Researcher: ZapA, a cell division protein from Burkholderiales, presents a site where greasy side chains lie among charged ones. How does a 65-residue minibinder cover the former while accommodating the latter?

Target: MEQIDVRILDREYRLAVSPDQRERLLEAVSMVDGRMRALRDSGRVAGIDRIAVMAALQLANELLGAPAAGAGTTTTGDIIRRIRSIKEEIDAEIERQERLF

Starting binder: MSPEEMLDEAERRLVEEFGENDPLVMILRIIFLIMKGNGSSRESVEEALEEIEFVLEEYRRRRAS

Computed backbone of the complex, before any changes:
Amino acid sequence: MEQIDVRILDREYRLAVSPDQRERLLEAVSMVDGRMRALRDSGRVAGIDRIAVMAALQLANELLGAPAAGAGTTTTGDIIRRIRSIKEEIDAEIERQERLF
Amino acid sequence: MSPEEMLDEAERRLVEEFGENDPLVMILRIIFLIMKGNGSSRESVEEALEEIEFVLEEYRRRRAS
């Protein structure tokens, strides 16, 4: 078990990881950070909490489309392709209705 | 229960249910870390967990079938 420092939206966080998880966790950090930056820059989502949750929802929807991550490993390229589709769907839902629930 | 305690409990349940190696668990651990570091309000945490629960319900369904 080791502690690593990661940077997300210009803030540093410490994560406890085991050696066998480090690569996947760092990929997740990179995906989350990239997603959050894109959402923040778009101006469509306000507030770091909302940006973080929306990023998680986008990534989760991508995982639901990839059965068991089982086509090998989930890579950045795989995530990006699915994100474009999910992002369009999420943007339409946000525009259609102010999220209340 | 404090917002941090709510997030810690959610993380514990996710790890217990899906395992710490699950890609969704890793993503949500990061989101919870950000929200704790941001000092998110109880209301904000409740809304986030509710939205995440929608995705978790589908995730569970796929793993169960």
């Amino acid at each position: 078990m080791e502690q690593i420092d990661v940077r997300i939206l210009d803030r540093e966080y410490r994560l406890a990881v085991s050696p066998d998880q480090r690569e996947r966790l760092l990929e997740a950090v990179s995906m989350v950070d990239g997603r959050m930056r894109a959402l923040r820059d778009s101006g469509r989502v306000a507030g770091i909490d909302r940006i973080a949750v929306m990023a998680a929802l986008q990534l989760a929807n991508e995982l639901l489309g990839a059965p068991a991550a089982g086509a090998g490993t989930t890579t950045t390229g795989d995530i990006i392709r699915r994100i474009r589709s999910i992002k369009e769907e999420i943007d339409a839902e946000i525009e259609r209705q102010e999220r209340l629930f | 229960m404090s917002p941090e305690e709510m997030l810690d409990e959610a993380e514990r349940r996710l790890v217990e249910e899906f395992g710490e190696n699950d890609p969704l668990v890793m993503i949500l651990r990061i989101i919870f870390l950000i929200m704790k570091g941001n000092g998110s309000s109880r209301e904000s945490v409740e809304e986030a967990l509710e939205e995440i629960e929608f995705v978790l319900e589908e995730y569970r369904r796929r793993r169960a079938s």

Modeller: Largely through its second and third helices. Nothing here has been made or measured; all structures and binding effects are predictions.

Researcher: Rank the binder swaps M26S/M35N against the start, our baseline.

Modeller: The baseline is predicted to bind more strongly. Binder Met26 rests against target Gln21, Arg24 and Leu25, and Met35 against target Asp49. Their shorter, polar replacements only graze the surface, probably burying less of it.

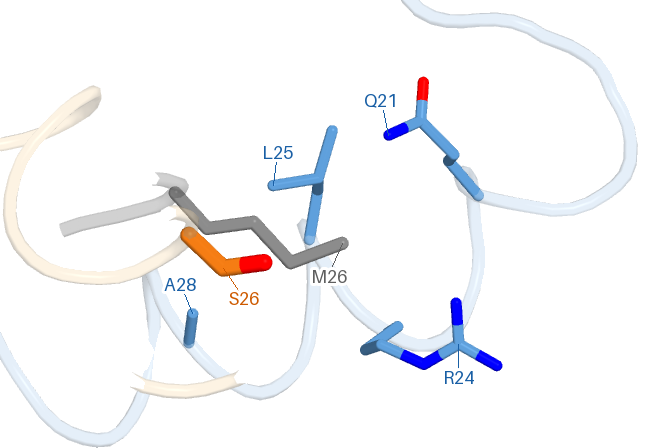
M26S beside target Gln21, Arg24, Leu25 and Ala28, with the old side chain gray, the new orange and the target blue. Each close-up shows one of several predicted models, with close polar atoms joined by dashes; the discussion ignores those that don't recur across predictions.

Researcher: Would L33Y/I52V strengthen the grip?

Modeller: No, the predicted grip weakens greatly. Binder Tyr33 keeps target Leu15 and hydrogen-bonds to Ala16's backbone, but loses Tyr13. Binder Val52 gives up a marginal contact. Since binder Pro23 and Leu24 also leave target Leu63, the ring may disturb the helix's seating.

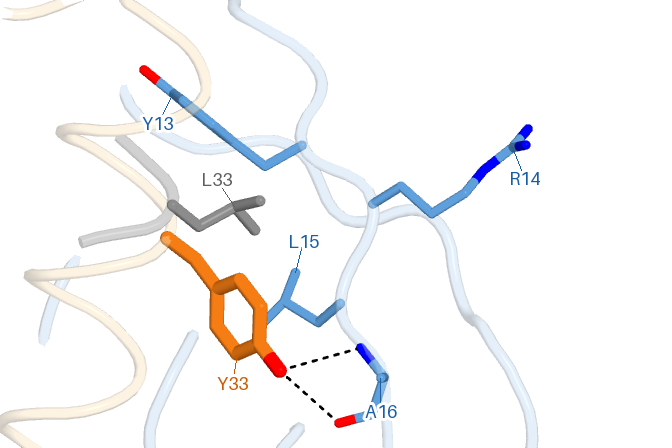
L33Y near target Tyr13, Leu15 and Ala16.

Researcher: Is G37S/F54V tolerated without loss of affinity?

Modeller: Yes, predicted affinity even improves, making this design the baseline. Binder Ser37 meets target Tyr13, which glycine hardly reached. Binder Val54 finds target Ile86, where phenylalanine had no stable partner. Either swap could be responsible.

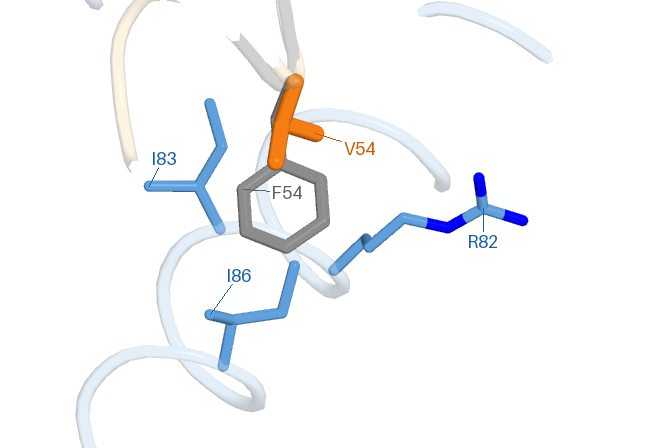
F54V near target Ile83 and Ile86, with the old binder overlaid on the new pose.

Researcher: Does E47N/R62G outperform that baseline?

Modeller: No, it is predicted to underperform. Binder Glu47 forms a salt bridge with target Lys87, while binder Arg62 lies against target Leu64 and hydrogen-bonds to its backbone. Neither replacement holds any contact.

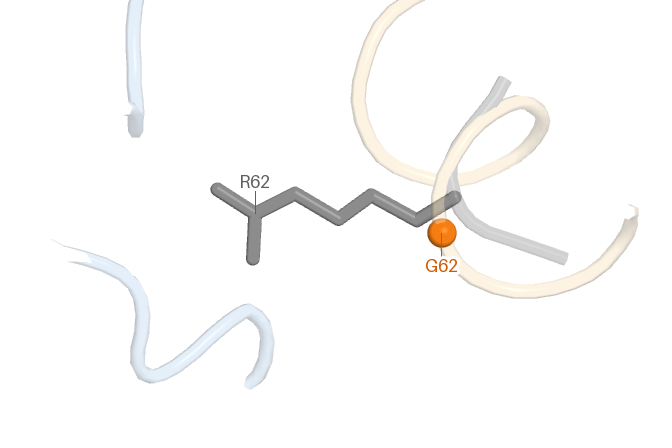
R62G, with the old binder overlaid on the new pose and no target residue near enough to draw.

Researcher: Which binds more strongly, I34W or the baseline?

Modeller: The baseline, by a wide predicted margin. Binder Ile34 nestles among target Ile8, Tyr13, Met36, Ile48 and Ala52. Tryptophan is probably too large for this pocket, though the variant's placement is too uncertain to assign contacts.

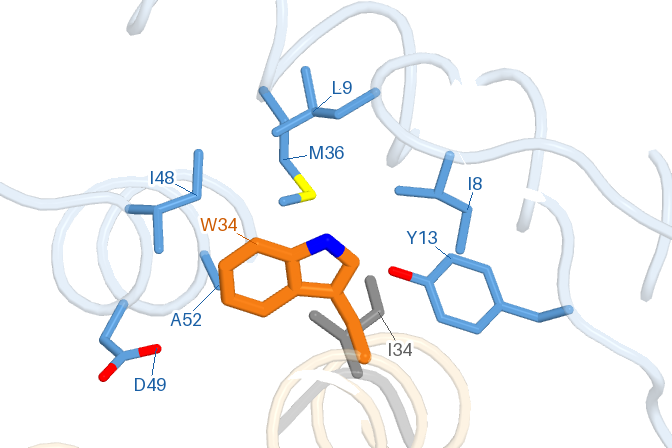
I34W with target Ile8, Tyr13, Met36, Ile48 and Ala52.

Researcher: Would R29M/V55S tighten binding?

Modeller: No, modelled binding is much weaker. Binder Met29 loses arginine's light touch on target Ala16. Binder Ser55 still brushes target Leu57 and Leu64, but no longer Ala60 or Ile83. A hydroxyl may suit that greasy patch poorly, although such faint contacts hardly explain so large a drop.

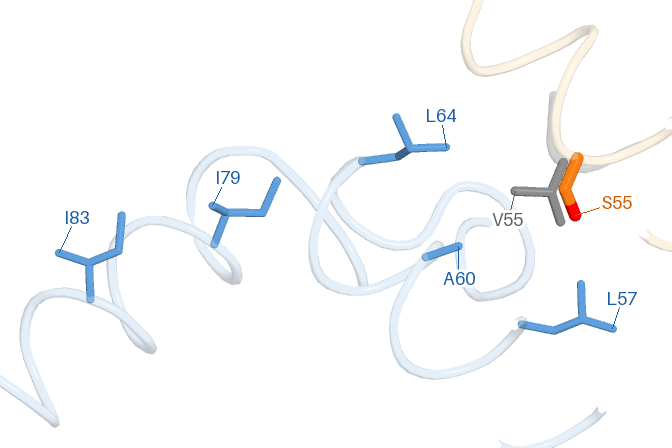
V55S among target Leu57, Ala60, Leu64 and Ile83.

Researcher: Does affinity survive S40H/E51Q?

Modeller: No, predicted affinity falls sharply. Binder His40 makes fuller contact with target Asp49, but neutral Gln51 loses glutamate's salt bridge to target Arg50 and loosens against Ile83. The missing charge is a plausible cause.

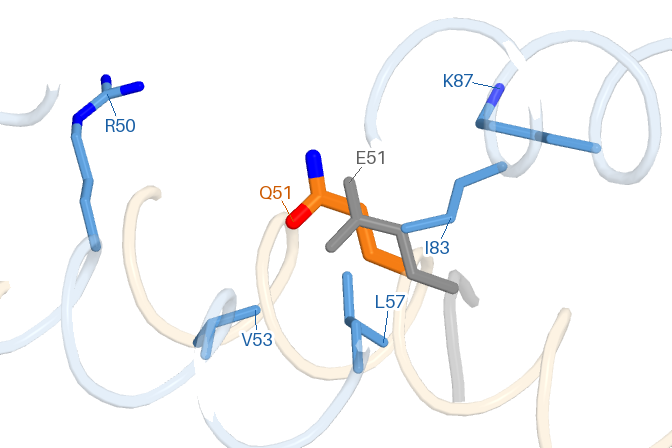
E51Q near target Arg50, Val53, Leu57 and Ile83.

Researcher: Is E20S/E51W a stronger binder than the baseline?

Modeller: No, it is expected to be weaker. Binder Ser20 hydrogen-bonds to target Gln21, which glutamate leaned against. Binder Trp51 spreads across target Val53, Leu57, Ile83 and Lys87, but that coverage may not repay losing the Arg50 salt bridge.

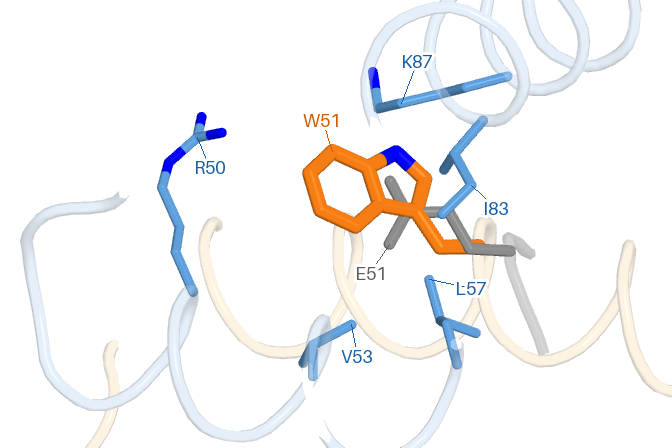
E51W with target Arg50, Val53, Leu57, Ile83 and Lys87.

Researcher: How does N21G/E58A rank?

Modeller: It is predicted to bind more strongly and becomes the baseline. Binder Gly21 trades asparagine's hydrogen bond with target Gln21 for a backbone bond to Arg24, and binder Glu20 gains hydrogen bonds to target Ser18. Binder Ala58 keeps target Leu64 and adds Lys87. Smaller residues may allow a closer approach.

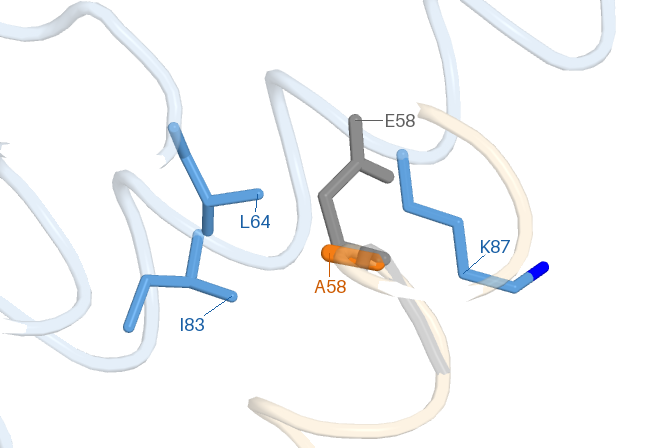
E58A near target Leu64, Ile83 and Lys87, with the old binder overlaid on the new pose.

Researcher: Would V54N/E57S improve the hold?

Modeller: No, the computed hold weakens. In this baseline, binder Val54 sits against target Ile80 and Arg84, and binder Glu57 against target Lys87. Both replacements disengage, and binder Arg61 also loses target Lys87.

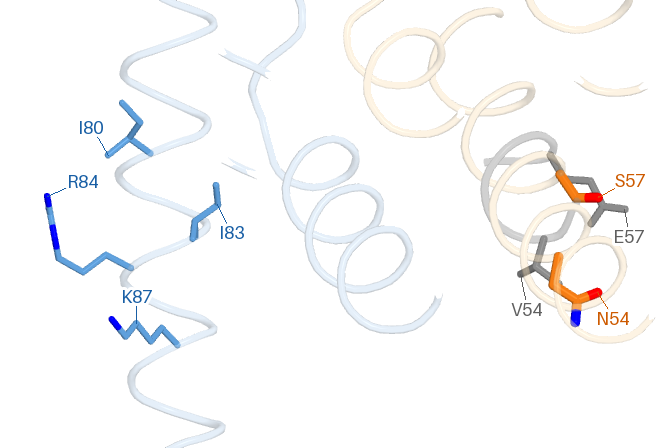
V54N/E57S near target Ile80, Ile83, Arg84 and Lys87.

Researcher: Can the design take R29T/I30W without losing affinity?

Modeller: No, the predicted loss is large. In the baseline, binder Arg29 hydrogen-bonds to target Ala16's backbone, and binder Ile30 fits among target Leu25, Ala28, Val29 and Val32. Tryptophan may crowd that hollow, but the variant has no reliable pose, and threonine could contribute too.

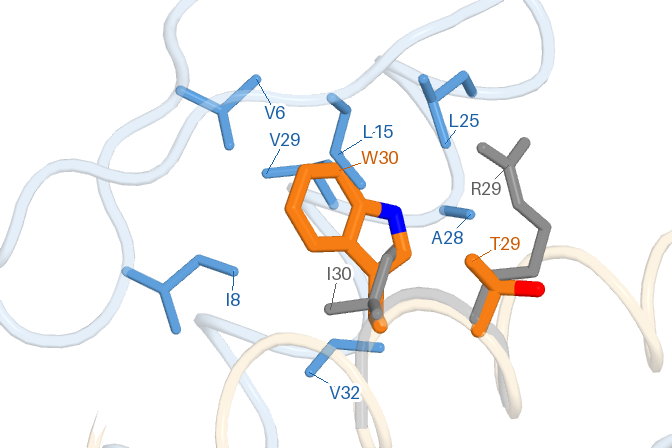
R29T/I30W near target Leu15, Leu25, Ala28, Val29 and Val32, with the variant overlaid on the earlier pose.

Researcher: Does L33V outperform the baseline?

Modeller: Yes, it is predicted to, and it carries forward. Binder Val33 touches target Tyr13 and Leu15 just as leucine does, so the contacts don't explain the gain. A compact hydrophobe may simply fit this strand better.

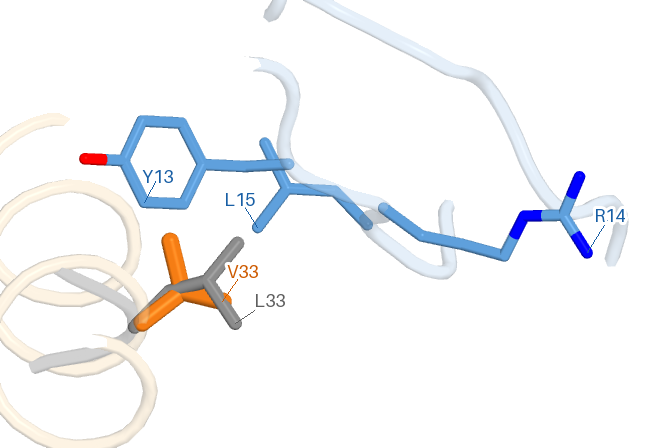
L33V beside target Tyr13, Arg14 and Leu15.

Researcher: Rank A58E/R61K against the baseline.

Modeller: The baseline has stronger predicted binding. Binder Glu58 keeps target Leu64 but loses Lys87. Binder Lys61, though still positive, drops arginine's contact with target Lys87 and its salt bridge to Asp91, perhaps for lack of reach.

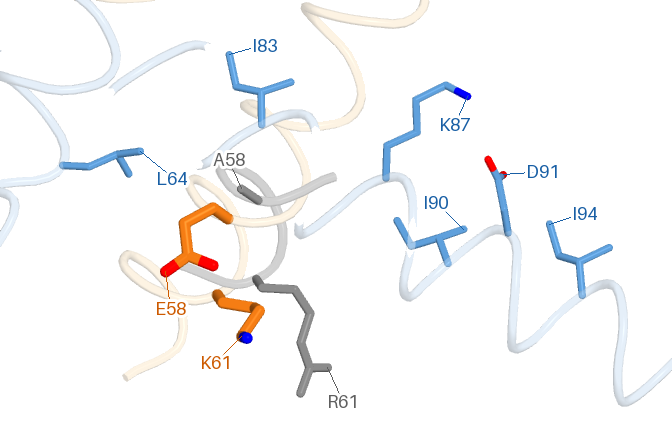
A58E/R61K near target Leu64, Lys87 and Asp91.

Researcher: Would N38Y/V54Y strengthen binding?

Modeller: No, modelled binding weakens. Binder Tyr38 covers target Ile48 and Asp49 but lacks asparagine's hydrogen bond to that aspartate. Binder Tyr54 leaves target Ile80 and Arg84 for Ile86, suggesting the ring cannot sit where valine does.

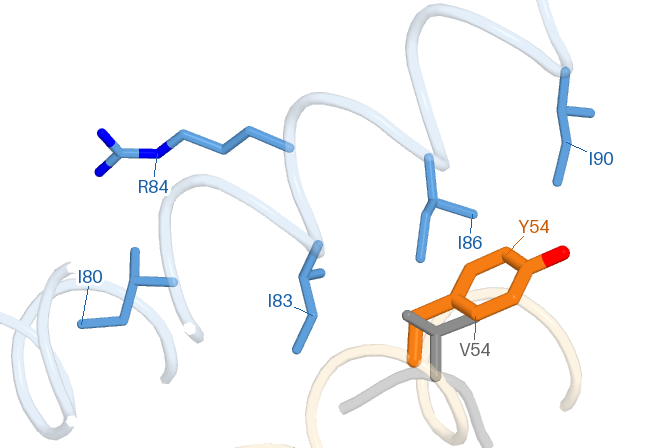
V54Y near target Ile80, Arg84 and Ile86.

Researcher: Is E51Y/E57W tolerated?

Modeller: No, predicted affinity declines. Binder Tyr51 retains target Leu57 but loses Ile80 and the Arg50 salt bridge. Binder Trp57 moves from target Lys87 to Ile90. Both swaps remove an acid from beside a positive charge, which probably costs attraction.

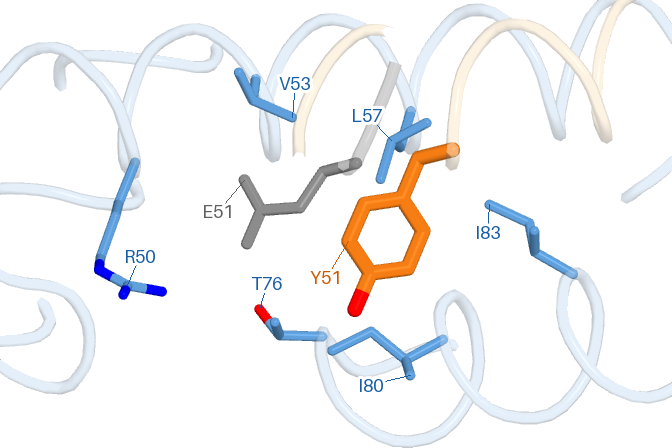
E51Y with target Arg50, Leu57 and Ile80.

Researcher: Does V33D/R62A beat the baseline?

Modeller: No, it falls short in the predictions. Binder Asp33 loses target Tyr13 and puts a charge against greasy Leu15. Binder Ala62 only skims target Leu64 and Ile90, and cannot supply arginine's hydrogen bond to Leu64's backbone.

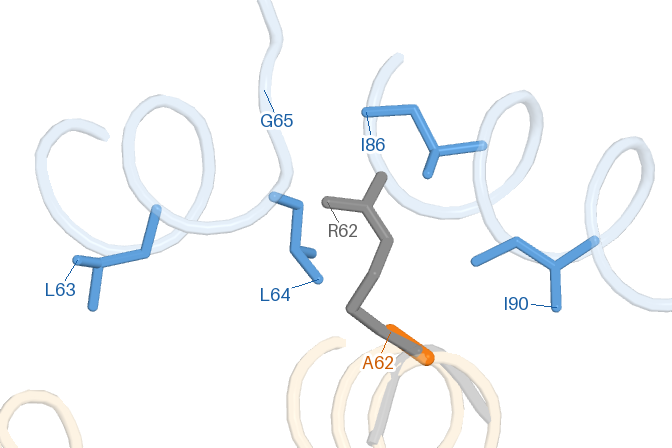
R62A near target Leu64 and Ile90.

Researcher: Which binds better, V54N alone or the baseline?

Modeller: The baseline is predicted to be far stronger. Binder Asn54 loses target Ile80 and Arg84, and binder Asn38 and Ser44 lose their hydrogen bonds to target Asp49. This isolated swap suggests that a small nonpolar side chain here helps seat the wider interface.

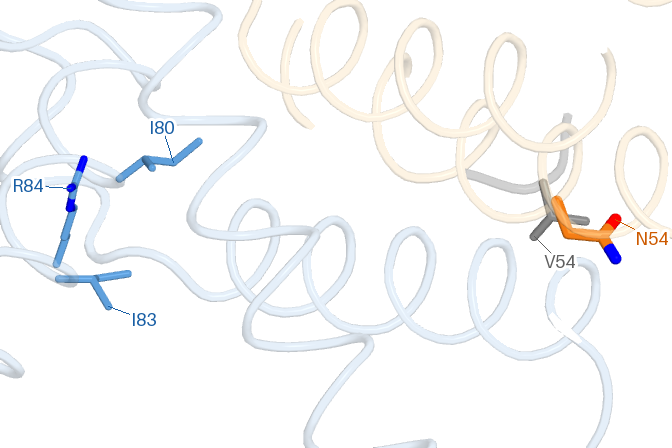
V54N near target Ile80, Ile83 and Arg84.

Researcher: Which design is best overall?

Modeller: The one carrying N21G/L33V/G37S/F54V/E58A. It is predicted to bind far better than the start, with a confidently modelled interface.

Final binder: MSPEEMLDEAERRLVEEFGEGDPLVMILRIIFVIMKSNGSSRESVEEALEEIEVVLEAYRRRRAS

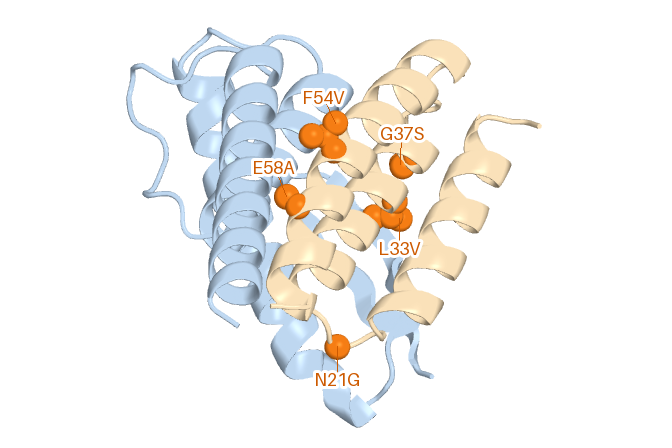
The final complex, with the target pale blue, the binder pale orange and the changed side chains as orange spheres.

Researcher: What does this target want from a binder?

Modeller: The predictions favor modestly sized hydrophobes: binder Ile30 and Ile34 in the target's hollows, Val33 against its strand, Val54 and Val55 against its helices, and Met26 over target Leu25. Small residues appear to suit binder positions 21, 37 and 58.

Around these, they favor matched polar partners: binder Glu51 with target Arg50, binder Arg61 with target Asp91, binder Asn38 with target Asp49, and binder Arg29 and Arg62 with the target's backbone. Most of these preferences come from paired swaps, so individual contributions remain uncertain.

The predictions argue against large rings at binder positions 30, 33, 34 and 54, polar replacements at 33, 54 and 55, and trading the acid at 51 for a neutral side chain, however much surface it covers.